Designing a nanobody against 7,8-dihydroneopterin aldolase

An arginine on a helix is the landmark of this site on 7,8-dihydroneopterin aldolase from Opitutaceae, an enzyme of folate synthesis. The binder is a nanobody of 122 residues. All structures and effects described here are computed, not measured.

Target: MSTDSITLSRMRFHSCHGALPEEKTRPQPWEVTVTLELPLDEAGRTDDLEKTIDYRRIHEAARAVMEGPPVNLVETLACRIAEDLLRAFAQVRAVSVDVTKLKPPVDFDFDGLKARVRRERK

Starting nanobody: QVQLQESGGGSVQAGGSLTLSCAASGYPFSIYDTGWFRQAPGKENEGVAAIEAFGADTTYADSVKGRFTISRDNAKDTVYLRMNSLKPEDTAIYYCASAAKFKLKPDTVQYWGQGTQVTVSS

A model of the two together, with the target as the first chain:
């Protein structure tokens, strides 16, 4: 059983998500990392674009959520991206999504809030 | 709830033009290929035209090449079919169809619209 994957690392967005009223109107910095688990052996052997996932579509799936209507939770963003990708690409066995809120509006001394979700095809 | 809503159908004389629209909602339209199929009475479902999610890559049935043009507007989640030089044999119900990857093969379609009638009189 293969553990092959494709990762788009640290895609950056400036978007208005969060539970506080000011977060709905003030864009904040976000990072998204997506990993798709799927067999890559046929694509690698044949060099055939039809045997892999177009990484532009992976990026667009993240963008559509991150630049879409505001939501309250980092978890919501991560779950939605993962579910959209798993639904769209039948050859994907599992999707992992990390969403990082880099500068949450709190008085904590930390490097932000990250939610990581993983969804498997059964 | 995924919805593909066709509009712009109707009746026209041979040689005339119509433009069909398909408005999509409930899924990340911008990562899906979208196209049109048609079915005339007593005939099999026929692929008409398809447009790739991002690029200008378009596919047309031989019977419509040079007369029909497919385009998309991802900001409005809409696909268009501009039909020029219409013939009576273009008379059919036209269906919008979407899939993450398809080449005018109905088996690969994930989402179907309800259809819009096009009637071309001689």
């Amino acid at each position: 059983m293969s553990t092959d994957s494709i990762t788009l690392s640290r895609m950056r967005f400036h978007s208005c998500h969060g539970a506080l009223p000011e977060e709905k109107t003030r864009p904040q910095p976000w990072e998204v990392t997506v990993t798709l688990e799927l067999p890559l052996d046929e694509a690698g052997r044949t060099d055939d674009l039809e045997k892999t996932i177009d990484y532009r579509r992976i990026h667009e799936a993240a963008r559509a959520v991150m630049e879409g209507p505001p939501v309250n939770l980092v978890e919501t963003l991560a779950c939605r991206i993962a579910e959209d990708l798993l639904r769209a690409f039948a050859q994907v066995r599992a999707v992992s999504v990390d969403v990082t809120k880099l500068k949450p509006p709190v008085d904590f001394d930390f490097d932000g809030l990250k939610a990581r979700v993983r969804r498997e095809r059964k | 709830q995924v919805q593909l809503q066709e509009s712009g159908g109707g009746s026209v004389q041979a040689g005339g033009s119509l433009t069909l629209s398909c408005a999509a909602s409930g899924y990340p339209f911008s990562i899906y290929d979208t196209g049109w199929f048609r079915q005339a009475p007593g005939k099999e479902n026929e692929g008409v035209a398809a447009i790739e999610a991002f690029g200008a890559d378009t596919t047309y049935a031989d019977s419509v090449k040079g007369r029909f043009t497919i385009s998309r507007d991802n900001a409005k989640d809409t696909v268009y079919l501009r039909m020029n030089s219409l013939k009576p044999e273009d008379t059919a119900i036209y269906y919008c169809a979407s899939a993450a990857k398809f080449k005018l093969k109905p088996d690969t379609v994930q989402y179907w619209g309800q259809g819009t009638q096009v009637t071309v009189s001689s």

Numbering runs sequentially along each chain, without an antibody scheme. The arginine is the target's R57, and all three binding loops reach it: the nanobody's D33 (CDR1) and E52 (CDR2) form salt bridges with it, while the backbones of I31 and A100 (CDR3) make hydrogen bonds. Around it lie the target's charged E50, D54, R56, E60, D84 and R87, and its nonpolar A61, A88 and F89. Each mutant is built on the current lead, initially the starting nanobody, and compared with it.

1. Y27R+D33Y+Y111V replaces the tyrosines in CDR1 and CDR3 that graze the target's R87, along with the aspartate paired with its R57. This mutant is predicted to bind worse and is set aside. It has no reliable placement on the target, but losing a negative charge at R57 while adding a positive one near R87 is a plausible cause.

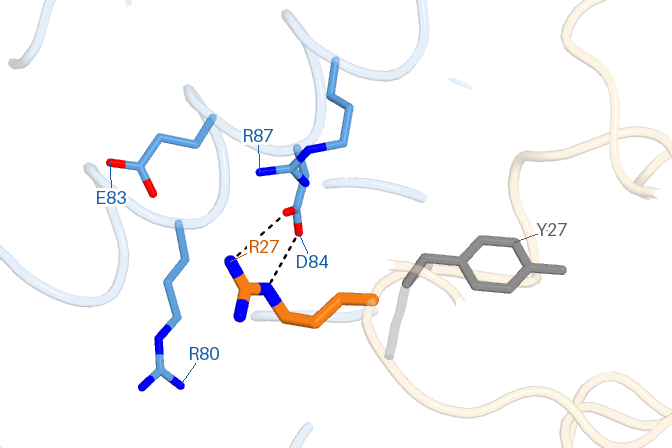
Y27R beside the target's R80, E83, D84 and R87, with the old side chain in gray, the new one in orange and target residues in blue. Here and below, any dashes link polar atoms that lie close in one sampled model; the text counts only contacts that most of the models share.

2. In Y27R+S30N+F54W+K101H, the residues replaced touch the target at R87 (Y27), at E60 through a hydrogen bond (S30), across R56, R57 and E60 (F54), and at E50 through a salt bridge (K101). Predicted binding is worse, so the current lead stays. The model settles on no clear arrangement, and any of the changes could be responsible.

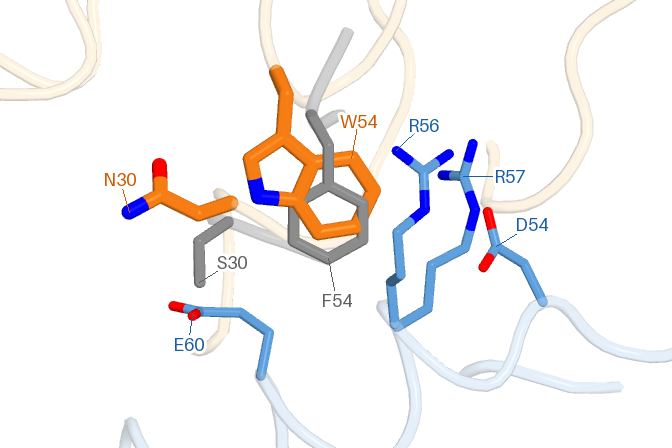
F54W and S30N with the target's D54, R56, R57 and E60.

3. P28T+K101N changes a CDR1 proline resting on the target's D84 and the CDR3 lysine bound to its E50. The pair is predicted to bind better and becomes the current lead. T28 hydrogen-bonds to D84, which proline cannot do, while N101 holds no stable contact. The new hydroxyl may explain the gain, though neither change is tried alone. The lysine is evidently dispensable, perhaps because the nanobody's K103 pairs with E50 in this design.

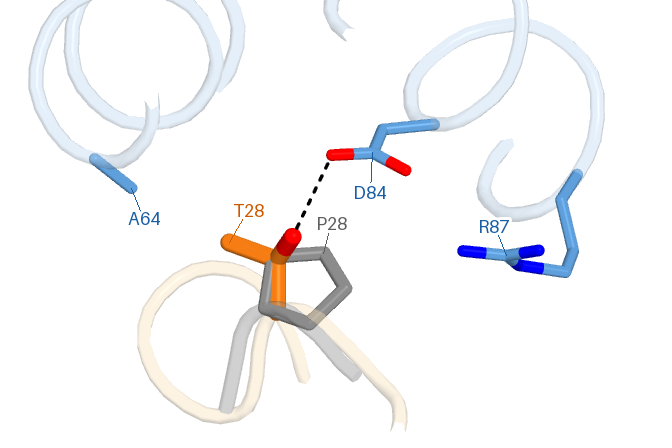
P28T with the target's A64, D84 and R87.

4. Next comes Y32L+E52I+A100S+Y111P. Y32 lies against the target's A88, E52 bridges its R56 and R57, A100 meets its R57 and F89, and Y111 brushes its R87. The mutant is predicted to bind far worse and is dropped. No dependable complex emerges; I suspect the loss of both an acid at the arginines and the ring on A88, and proline may also distort the base of CDR3.

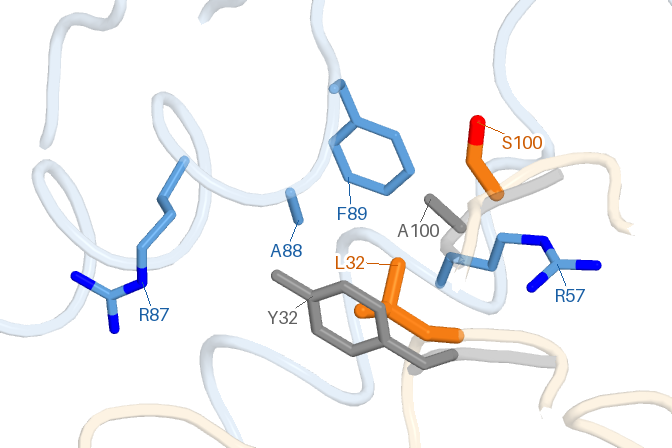
A100S and Y32L with the target's R57, R87, A88 and F89.

5. G55D+A56G alters adjacent CDR2 residues, neither in regular contact with the target. The prediction is for worse binding, and the current lead is kept. D55 does form a salt bridge with the target's R56, while the nanobody's G56 stays out of contact. The contacts do not explain the decline: a new ion pair is no guarantee of improvement.

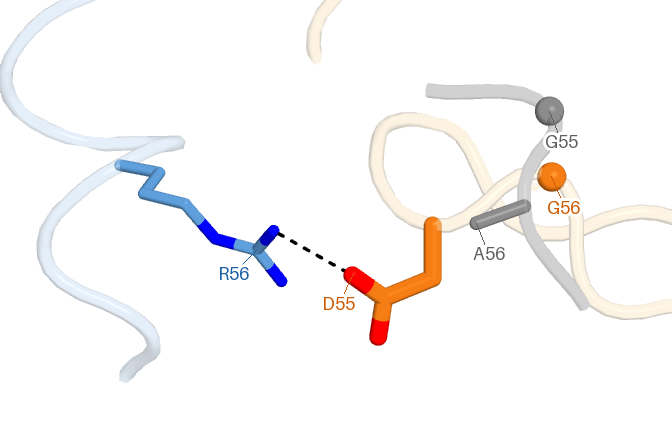
G55D and A56G near the target's R56, with the old binder superimposed on the new pose.

6. T28Y+I31M+F54E+K103D reaches into every loop. T28 bonds to the target's D84, I31 nestles among its R57, E60, A61 and A88, F54 covers its R56, R57 and E60, and K103 pairs with its E50. Binding is predicted to be far worse, and the mutant goes no further. Its position on the target is uncertain, but acids introduced beside E60 and E50 would be expected to repel them.

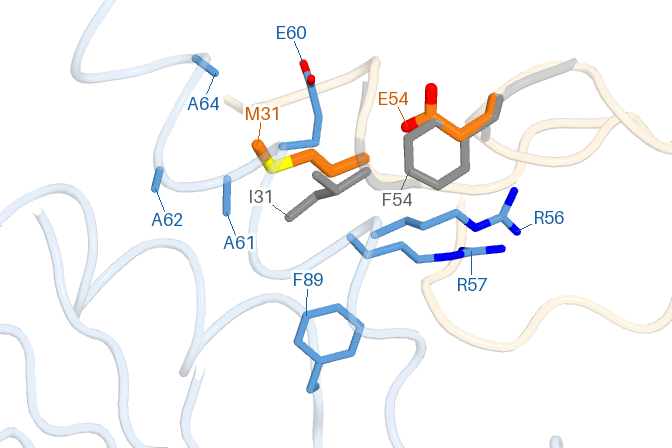
I31M and F54E with the target's R56, R57, E60, A61, A62, A64 and F89, the mutant superimposed on the earlier design's pose.

7. Y32N+E52D+A53S+Q110T changes the ring on the target's A88, the glutamate at its R56 and R57, an alanine just reaching its R57, and a glutamine bonded to the backbone of its R87. This one is predicted to bind far worse and is not kept. There is no trustworthy model of the complex. E52D preserves the charge, so my suspicion falls more on the lost ring or the shorter reach at position 110.

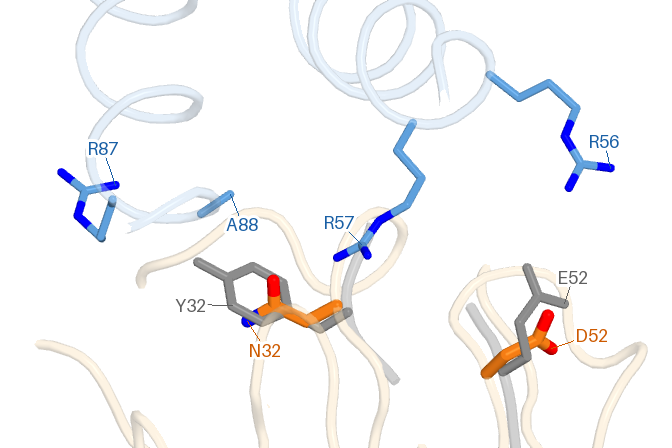
Y32N and E52D with the target's R56, R57, R87 and A88.

8. S30T+E52D+F54I+G55D concerns the serine bonded to the target's E60, the glutamate that bridges its arginines but sits near its like-charged D54, the phenylalanine over its R56, R57 and E60, and a glycine making no contact. Predicted to bind better, the mutant takes over as the current lead. T30 and I54 keep their predecessors' partners, although the nanobody's I31 stops packing against R57. The acids now divide the work, D52 taking R57 and D55 taking R56, and the close approach to D54 is gone. That tidier pairing may be the benefit, but the credit belongs to the set, since G55D was also part of unsuccessful mutant 5.

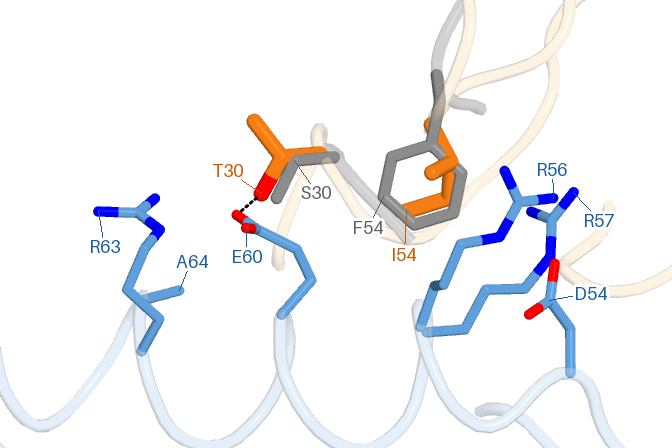
F54I and S30T with the target's D54, R56, R57, E60, R63 and A64.

9. I31R+D55K+K103R puts basic side chains in place of the isoleucine against the target's E60 and A61, the aspartate on its R56, and the lysine on its E50. The mutant is predicted to bind far worse and is discarded. Though no convincing complex is found, charge offers a likely reason: K55 would face R56, and R31 would crowd a partly nonpolar spot beside R57.

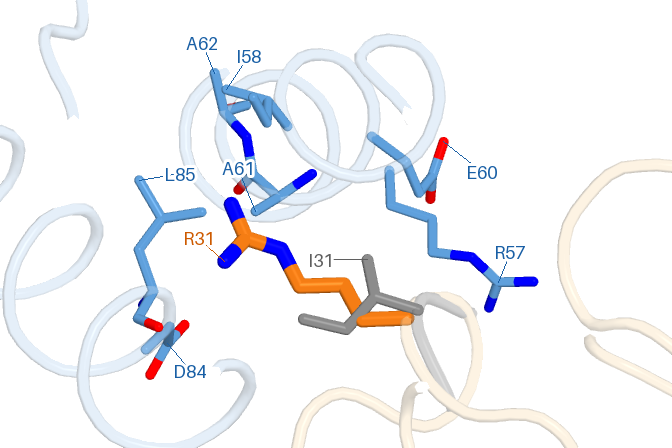
I31R with the target's R57, I58, E60, A61, A62, D84 and L85, the mutant superimposed on the earlier design's pose.

10. I31L+D33A+D52F+D55F reshapes the side chain on the target's E60 and A61 and makes nonpolar the aspartates paired with its R57 and R56. Far worse binding is predicted, leaving the current lead in place. The nanobody finds no well-defined position, probably because the arginines have lost their counter-charges, for which phenyl rings would be a poor substitute.

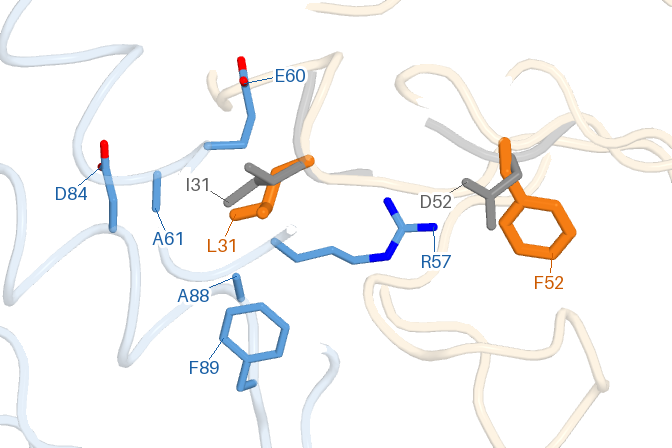
I31L and D52F with the target's R57, E60, A61, D84, A88 and F89.

11. T30S+Y32A trims the threonine bonded to the target's E60 and the tyrosine lying on its A88. The result is predicted to bind far worse and is rejected. S30 keeps the E60 bond, but A32 only skims R57. The interface rearranges: the nanobody's G26 and Y111 gain hydrogen bonds to R87 and I31 reaches A88, while D55 lets go of R56 and A100 leaves A88. Since serine served at position 30 in earlier leads, the missing ring is the likelier cause, perhaps because it props the loops in position.

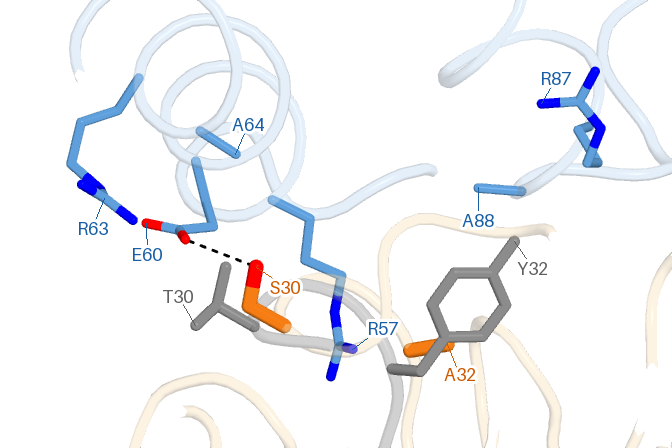
T30S and Y32A with the target's R57, E60, R63, A64, R87 and A88.

12. D55P+K103Y removes the charges paired with the target's R56 and E50. It is predicted to bind worse, and the current lead stands. P55 hardly reaches R56, and Y103 leans on E50 without an ion pair. The target's R57 also loses its backbone bond from I31, its salt bridge with D52 and its packing with I54, suggesting that disturbances at the edges spread to the center.

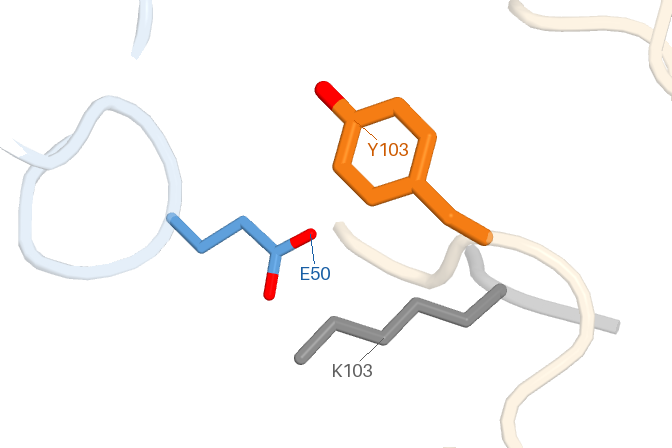
K103Y with the target's E50.

13. T28V+T30S+D55E+N101K changes the threonines bonded to the target's D84 and E60, the aspartate on its R56, and an asparagine at the fringe of its E50. Predicted binding comes out worse, so none of this is carried forward. S30 and E55 retain the old interactions, and K101 regains its salt bridge to E50. However, V28 can only rest against D84, and I54 slips off E60. Valine is nearly threonine's shape, so this fits a role for the hydroxyl at 28, although the returning lysine could also be to blame.

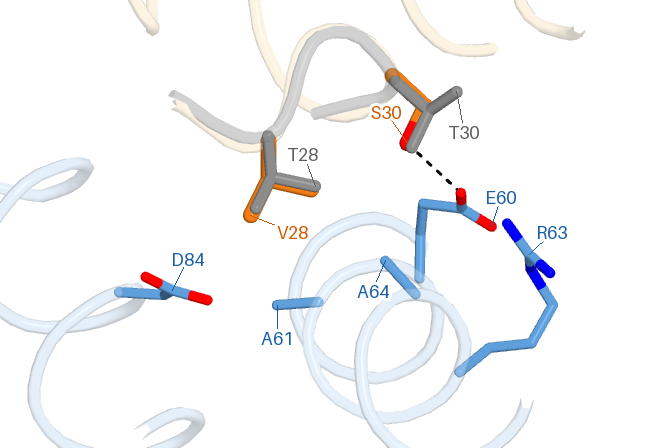
T30S and T28V with the target's E60, A61, R63, A64 and D84.

14. Y32L+I54F+K103F+Y111W replaces the tyrosines at the target's A88 and R87, the isoleucine across its R56, R57 and E60, and the lysine on its E50. The mutant is predicted to bind far worse and is abandoned. No credible complex is available to inspect. Earlier leads carried F54, so the losses of Y32 and of the charge at 103 are stronger suspects.

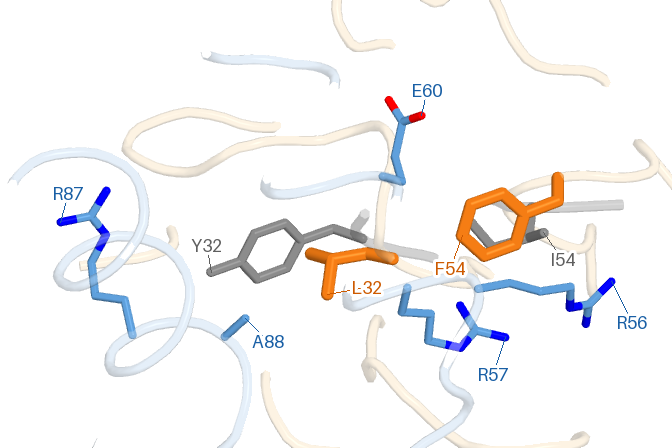
I54F and Y32L with the target's R56, R57, E60, R87 and A88.

15. T34M+A56G+F102L makes a change in each loop, all at residues without lasting target contact. This mutant is predicted to bind better and becomes the current lead. The new side chains also stay off the target, but the nanobody's N101 now hydrogen-bonds to the target's E50. The effect is presumably indirect, through loop packing or shape, and cannot be assigned to one change.

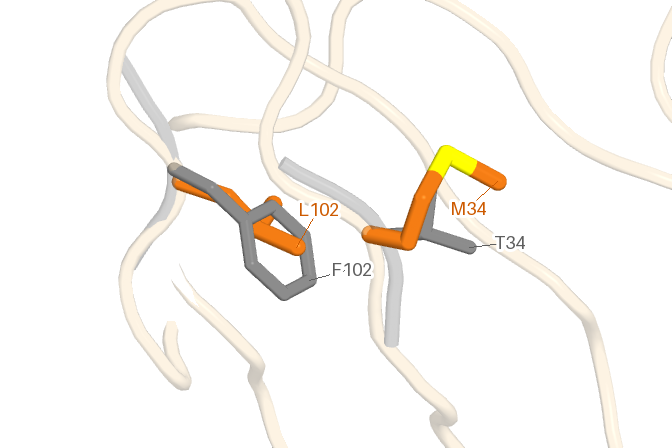
T34M and F102L, with no target residue close enough to be drawn.

16. D52S+N101R+K103V changes the aspartate on the target's R57 and the asparagine and lysine holding its E50. Binding is predicted to be worse, and the current lead remains. S52 scarcely meets R57, V103 loses contact, and I31 gives up its backbone bond to R57. R101 does pair with E50 but also comes close to R57, so it probably brings repulsion just where an acid has been removed.

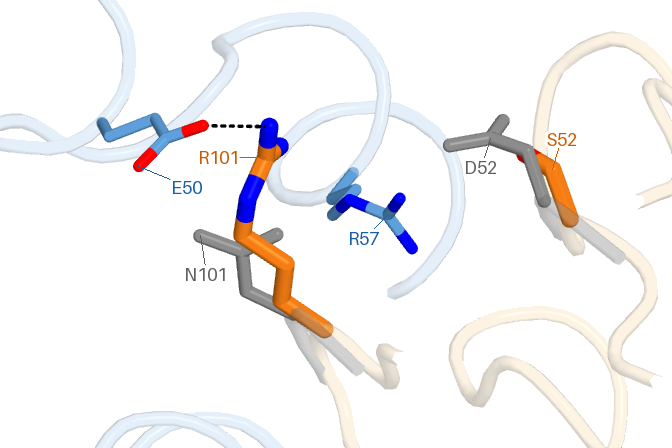
N101R and D52S with the target's E50 and R57.

17. T30S+D52E+I54F+D55G restores starting residues where the current lead touches the target's E60 (T30), R57 (D52), R56 (D55) and all of these (I54). The mutant is predicted to bind far worse and is not adopted. S30 and F54 keep the same partners, but neither E52 nor G55 holds the target, and the nanobody's A100 comes off A88. This reversal of mutant 8 supports the value of that set, most plausibly through its well-placed aspartates.

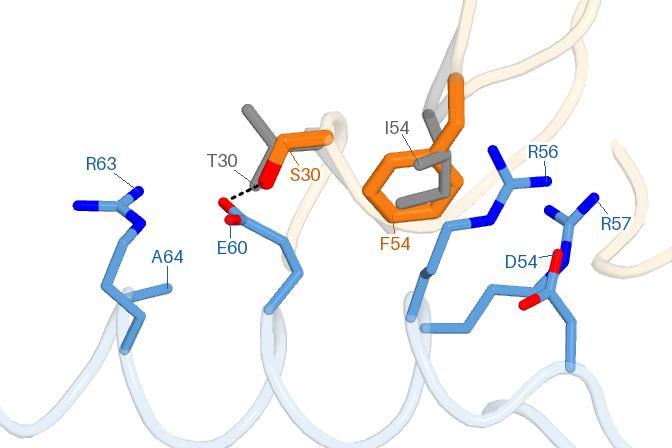
I54F and T30S with the target's D54, R56, R57, E60, R63 and A64.

The best design is mutant 15, which carries P28T+S30T+T34M+E52D+F54I+G55D+A56G+K101N+F102L. It is predicted to bind far better than the starting nanobody, although confidence in its modelled interface is only moderate.

Final nanobody: QVQLQESGGGSVQAGGSLTLSCAASGYTFTIYDMGWFRQAPGKENEGVAAIDAIDGDTTYADSVKGRFTISRDNAKDTVYLRMNSLKPEDTAIYYCASAANLKLKPDTVQYWGQGTQVTVSS

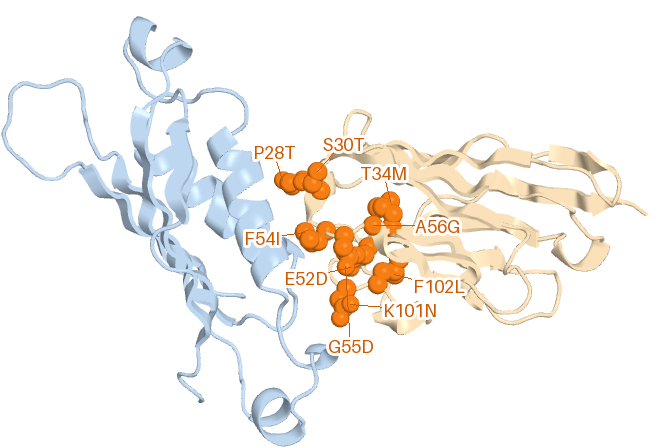
The whole final complex, with the target in pale blue, the nanobody in pale orange and the side chains that differ from the start as orange spheres.

The predictions favor a binder that meets the target's arginines with short acids: D33 and D52 for R57, backed by backbone bonds from I31 and A100, and D55 for R56 when it accompanies T30, D52 and I54. For the target's acids, they favor threonine hydroxyls at 28 and 30, facing D84 and E60, and a neutral N101 with a positive K103 at E50. The nonpolar contacts come from the binder's I31 on A61, I54 along R56, R57 and E60, and Y32 and A100 over the patch formed by A88 and F89, with Q110 bonding to the backbone of R87 and A88.

They disfavor stripping the acids, placing positive charge near R56 or R57, and replacing the binder's Y32 or K103. Because changes always come in groups, these preferences are inferences. Extra salt bridges do not reliably improve predicted binding, whereas residues that never touch the target can be worth varying.